Biochemist: The target is a putative esterase from Bacteroidota.

Target sequence: MAYGGDGSAYLPHNSKNFENWIVEDVNNAIIENIDCTSTKSNLFISGLSMGGYGALRLGAKHTETYSAISGHSSITDITQMHLFVEEDEALYTEKEQTETSVFDMMLSNKNNLPPTRFDCGKDDLLIEHNRKLHNQLIAQKIPHVYEEFEGAHEWPYWQEHIKKSLLFFNNINT

Starting minibinder: MESFKVDIELNNDNPYFIVPFPVSDDDDDDDDDFPFAALIIRKNEDGTLEVKPLGGEDKAKKIAEEIFQ

In silico complex, binder last:
């Protein structure tokens, strides 16, 4: 998948960065669409690639907002962004670890972490990063589901496996 | 708002799923495009999925059709 735009849109210091967009624009759109529903609505977040980074890190950050989180072929640390966009690595060296690392965010909120799953394709360039996240979570006894499937960093993989997020969310008792 | 049939039985009342993903525009040198889109997904009473694309509307709609069609 080709990815346009500069990498600064994914950093916390950008005025319209990904986190602000999720918190302000996407959640407000959800409120507009559910204002006449029942009183019990559950919000879940899932994403893929850079969106998977967002889903996993922001889901772990805003644990009172999301009832479960899922990632597909996820970037697990913002420093991996160089695999997809050109940018100065020095932009990351002065950030708090919870603002750059999925693992550090999950660790910092591990007692409140909602049900969590993620997967990655065995031929994906990110596979070893996802295995590392899995192993780090195991070492810290943080409950999660981790799966690996055939495929690479590609739309056929995501088309096949996005339904696993739906199945996971469907099993959440809220 | 688009509705899609899903061969998965969903049991949660009024679930909302946010599926953020990166977008790109291969022919666009304009740098004011926001690099993300999302799908907001809920289950209708008839069992279909209601999908609302946000940001990069045409791309998000096409992606929803590819995932659910």
């Amino acid at each position: 998948m080709a990815y346009g735009g500069d990498g600064s849109a994914y950093l916390p210091h950008n005025s319209k960065n990904f986190e602000n967009w999720i918190v302000e624009d996407v959640n407000n759109a959800i409120i507009e669409n559910i204002d006449c529903t029942s009183t019990k609505s559950n919000l879940f977040i899932s994403g893929l690639s850079m969106g998977g980074y967002g889903a996993l890190r922001l889901g772990a950050k805003h644990t009172e907002t999301y009832s479960a989180i899922s990632g597909h072929s996820s970037i697990t640390d913002i420093t991996q962004m160089h695999l997809f966009v050109e940018e100065d690595e020095a932009l990351y060296t002065e950030k708090e670890q919870t603002e750059t690392s999925v693992f550090d965010m999950m660790l910092s909120n591990k007692n409140n972490l909602p049900p969590t799953r993620f997967d990655c394709g065995k031929d994906d360039l990110l596979i070893e990063h996802n295995r590392k996240l899995h192993n780090q979570l195991i070492a810290q006894k943080i409950p999660h589901v981790y799966e690996e499937f055939e495929g690479a960093h590609e739309w056929p993989y995501w088309q096949e496996h996005i339904k696993k997020s739906l199945l996971f969310f469907n099993n959440i008792n809220t | 708002m688009e509705s899609f049939k899903v061969d998965i039985e969903l049991n949660n009342d009024n679930p909302y799923f946010i599926v953020p993903f990166p977008v790109s525009d291969d022919d666009d040198d304009d740098d004011d495009d926001f690099p993300f889109a999302a799908l907001i997904i809920r289950k209708n009473e008839d069992g279909t999925l209601e999908v609302k694309p946000l940001g990069g509307e045409d791309k998000a709609k096409k992606i929803a059709e590819e995932i659910f069609q």

Structural biologist: Every structure and outcome we discuss is a model's prediction, and none is a measurement.

Biochemist: The first trial is I to L at position 67, in the binder's helix, where isoleucine touches the target's I162. What happens?

Structural biologist: It ranks higher and is carried forward. Leucine keeps target I162 and also reaches W155 and W158. Branching farther from the backbone probably suits this hydrophobic patch, and leucine generally favors helices.

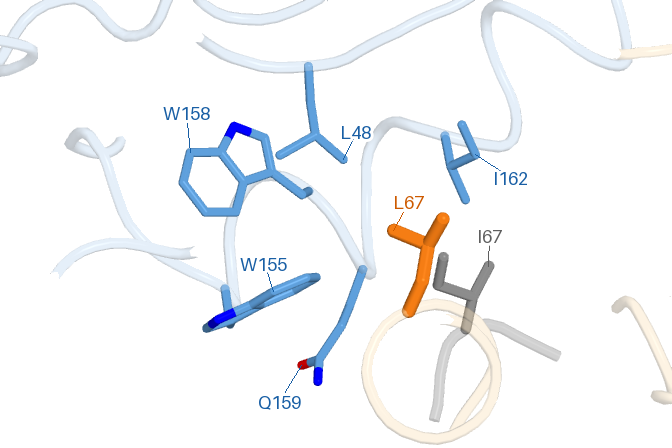
I to L at position 67 near target W155, W158 and I162, with the old side chain gray, the new one orange and target residues blue. Here and below, any dashes link polar atoms that lie close in one sampled model; the discussion ignores those that don't recur across predictions.

Biochemist: Next come D to W at position 25 and F to W at position 36. The loop aspartate has no lasting contact, while the strand phenylalanine lies against target F18 and W21.

Structural biologist: The pair is predicted to improve binding, so both stay. The binder repositions, with W36 against target D25, V26 and A29, while W25 finds no stable partner. The broader ring at 36 may cover more surface, but this trial cannot separate the two mutations.

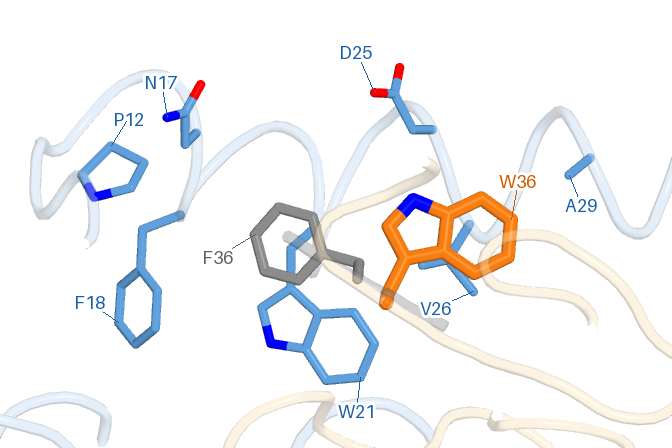
F to W at position 36, with target F18, W21, D25, V26 and A29.

Biochemist: What about L to F at position 67? Leucine now contacts target L48, W155, W158 and I162.

Structural biologist: The predicted effect is negative, and leucine remains. Phenylalanine touches the same four residues, so its rigid ring may simply fit less comfortably among them.

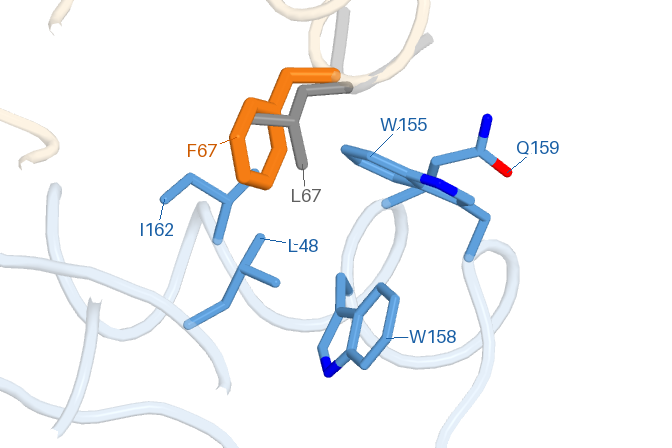
L to F at position 67, with target L48, W155, W158 and I162.

Biochemist: And D to H at position 26, a loop residue with no consistent target partner?

Structural biologist: The ranking is essentially unchanged, so aspartate stays. Histidine meets target Y3, but the binder shifts and loses other contacts, including F21 against target L48. Gains and losses may cancel.

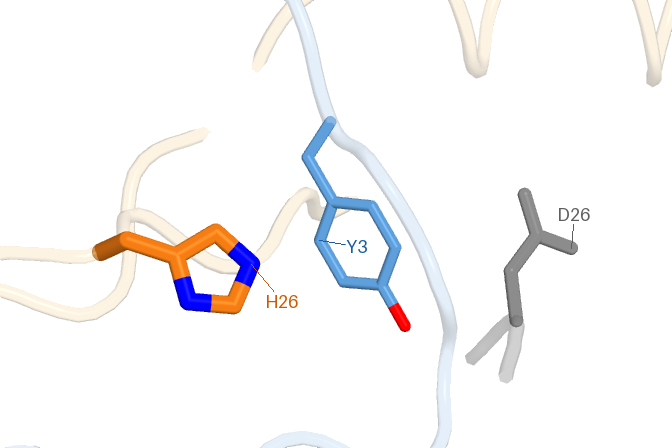
D to H at position 26 near target Y3, with the old binder laid onto the new pose.

Biochemist: Then F to W at position 17. This strand residue touches target I30 and F44, and its backbone hydrogen-bonds to F44 and S46.

Structural biologist: That ranks lower than the best design so far and is dropped. Tryptophan sits against target F44, L166 and F169, and the backbone bonds at 17 and 19 disappear as the binder moves. The larger ring may disturb the strand pairing, though the contacts alone don't settle it.

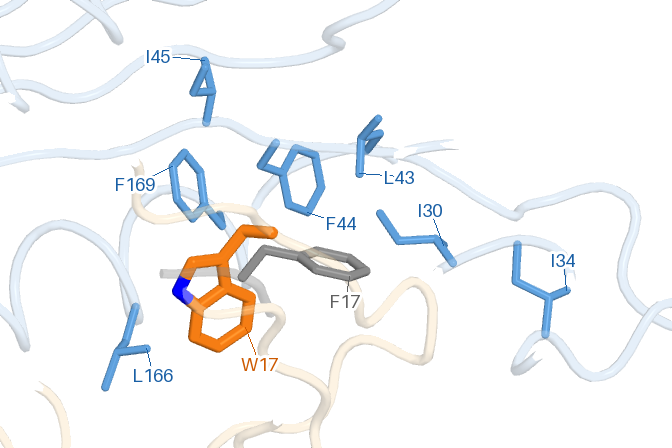
F to W at position 17, with target I30, F44, L166 and F169.

Biochemist: Now N to R at position 12. This loop asparagine hydrogen-bonds to the target's F169 backbone and to N170, which it also rests against.

Structural biologist: Predicted binding improves, making this the best design so far. In an altered pose, arginine keeps those partners, lies against target F44, and adds hydrogen bonds to N42, T174 and the I172 backbone. Its length and multiple donors probably let it bridge the target's C-terminal end and the loop around N42.

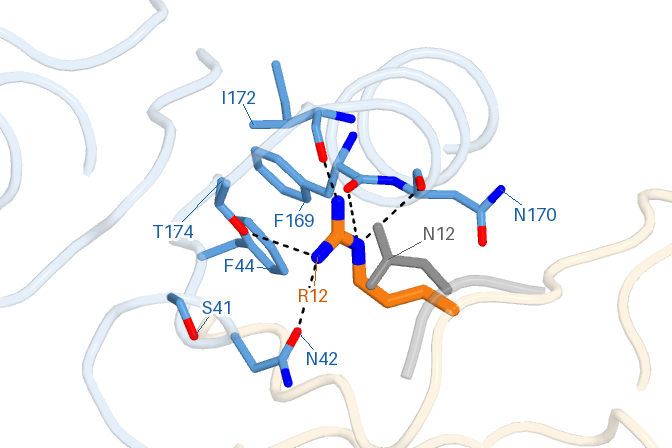
N to R at position 12, with target N42, F44, F169, N170, I172 and T174.

Biochemist: In the same loop, leucine touches target L166 and N170. How does L to W at position 10 fare?

Structural biologist: It ranks far lower and is discarded. Tryptophan has the same partners, but the binder moves, losing D7's salt bridge to target K163 and hydrogen bonds from N11 and R12 to target N170. The extra bulk probably displaces the loop.

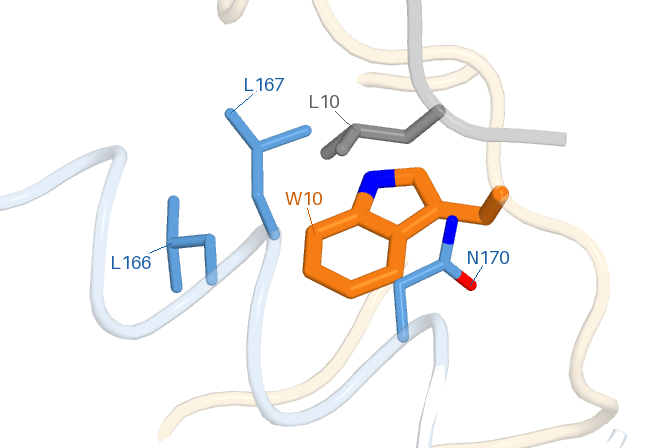
L to W at position 10, with target L166, L167 and N170.

Biochemist: What of P to L at position 20, where the strand's proline nestles against target I45 and A55?

Structural biologist: It is predicted to impair binding, so proline stays. Leucine touches target S46 instead, and in the shifted pose R12 loses several contacts. Proline's compact, constrained ring may help hold the strand in place.

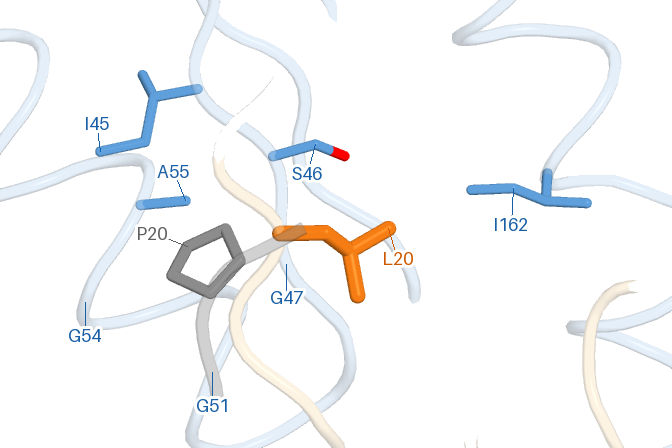
P to L at position 20, with target I45, S46 and A55.

Biochemist: Next is W to P at position 36. Tryptophan by now contacts target I22, V26, M50, G51 and G54.

Structural biologist: The predicted effect is strongly negative, and tryptophan is retained. Proline touches target F18 and W21 instead, and binder Y16 loses its backbone bonds to the target as the pose changes. Proline probably cannot fill the space, and lacking an amide hydrogen, it may also disrupt its own strand.

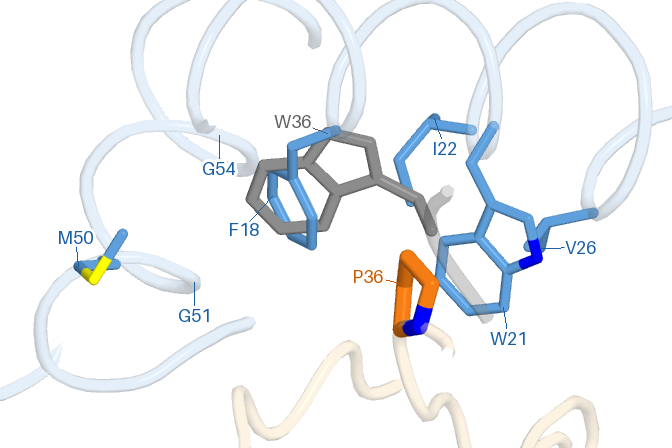
W to P at position 36, with target F18, W21, I22, V26 and M50.

Biochemist: Now I to V at position 18 with F to I at position 34. I18 touches target I30, L43 and I45 and pairs with the F44 and S46 backbone. F34, in a loop, only grazes target D25 and A29.

Structural biologist: Together they rank lower, and neither is kept. Valine preserves the backbone bonds and target I30 but loses L43 and I45, while the new isoleucine has no lasting contact. Shortening residue 18 plausibly loosens the packing, but either mutation could be responsible.

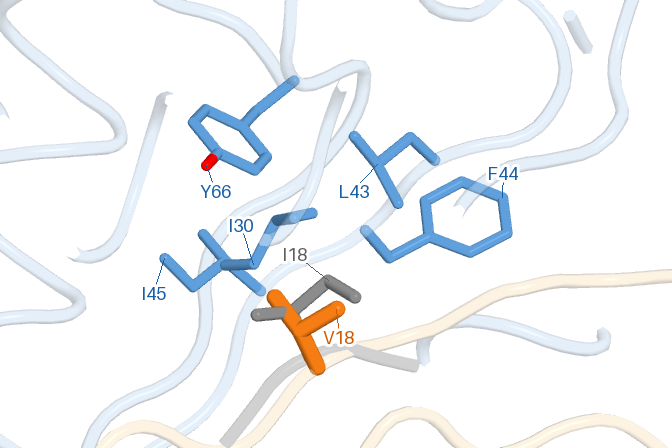
I to V at position 18, with target I30, L43, F44 and I45.

Biochemist: And F to L at position 21, a strand residue that just brushes target G51?

Structural biologist: The ranking falls sharply, so phenylalanine stays. Leucine makes no stable contact, the binder shifts, and W36 loses target M50 and G54. Direct contacts don't explain so large a drop; perhaps F21 supports the binder's own structure.

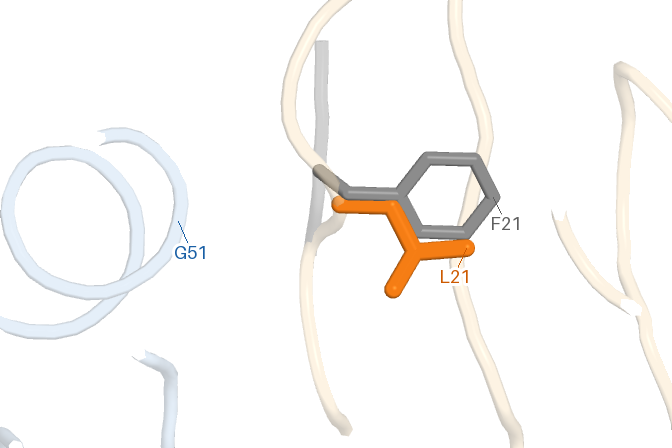
F to L at position 21, with target G51.

Biochemist: What about W to F at position 36, replacing the ring that spans target I22, V26, M50, G51 and G54?

Structural biologist: This is predicted to impair binding severely and is set aside. Phenylalanine touches only target F18 in a changed pose. With the proline result, this suggests that the site needs tryptophan's breadth, and that aromatic character alone is insufficient.

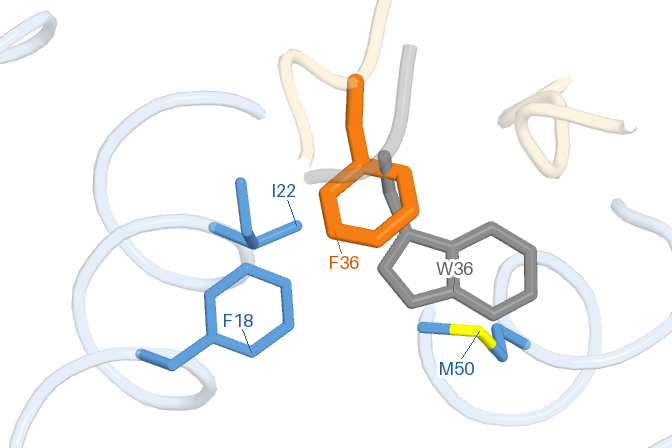
W to F at position 36, with target F18, I22 and M50 and the old binder laid onto the new pose.

Biochemist: Then Y to F at position 16. This strand tyrosine touches target I34 and L43, hydrogen-bonds to the D35 backbone, and pairs backbone to backbone with N42 and F44.

Structural biologist: It ranks lower, so tyrosine remains. Phenylalanine keeps the packing, but the bonds to target D35 and N42 vanish as the binder shifts. The hydroxyl probably secures this end of the strand.

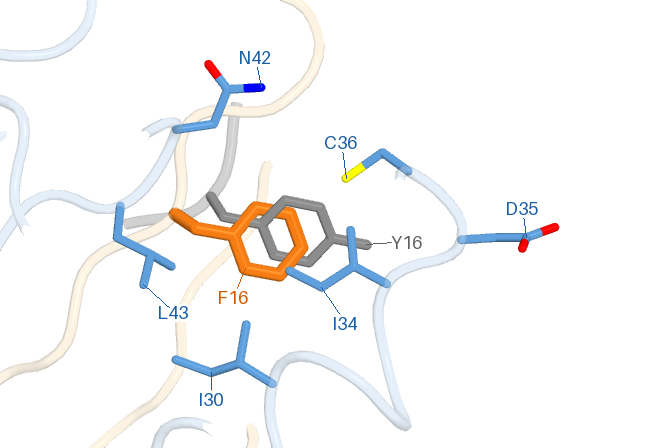
Y to F at position 16, with target I34, D35, N42 and L43.

Biochemist: How about R to N at position 42, a binder strand residue without a regular target contact?

Structural biologist: The predicted effect is negative, and arginine stays. Asparagine has no regular contact either, so the interface offers no clear explanation.

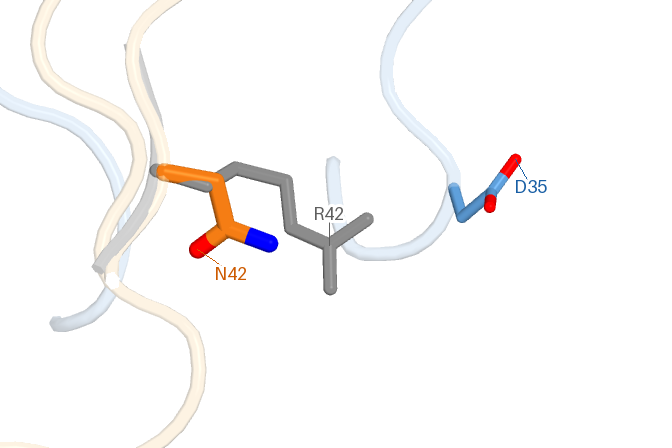
R to N at position 42, with target D35.

Biochemist: Now D to E at position 7 with L to F at position 67. The loop aspartate forms a salt bridge with target K163, and leucine contacts target L48, W155, W158 and I162.

Structural biologist: The pair ranks far lower and is not adopted. The binder cannot be placed reliably, so there are no new contacts to interpret. Phenylalanine at 67 was unfavorable alone in an earlier design, but glutamate's share is unknown.

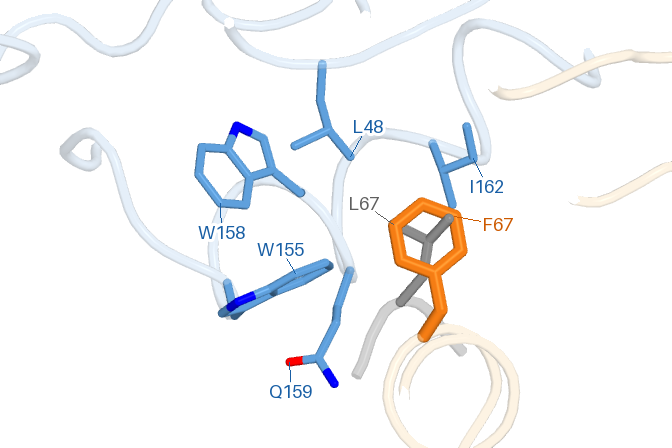
L to F at position 67, with target L48, W155, W158 and I162.

Biochemist: Which design is best overall?

Structural biologist: The one combining N to R at position 12, D to W at position 25, F to W at position 36 and I to L at position 67. It ranks far higher than the start, and its interface is predicted with confidence.

Final sequence: MESFKVDIELNRDNPYFIVPFPVSWDDDDDDDDFPWAALIIRKNEDGTLEVKPLGGEDKAKKIAEELFQ

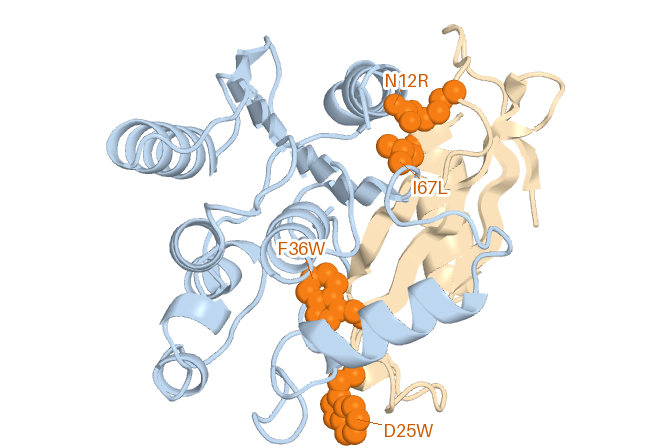
The final complex, with the target pale blue, the binder pale orange and side chains that differ from the start as orange spheres.

Biochemist: So what does this target want from a binder?

Structural biologist: The predictions favor a strand paired with target N42, F44 and S46, carrying tyrosine at 16 for its hydroxyl, phenylalanine at 17, compact proline at 20 and probably isoleucine at 18. They favor broad tryptophan at 36 against target I22, V26 and M50, and leucine at 67 among L48, W155, W158 and I162. In the binder's loop, they favor leucine at 10 and arginine at 12, whose long side chain donates hydrogen bonds around the target's C-terminus.

They argue against larger rings at 10, 17 and 67, and against smaller residues at 36. Binder F21 and R42 are also best left alone, since even residues that hardly meet the target can matter to predicted binding.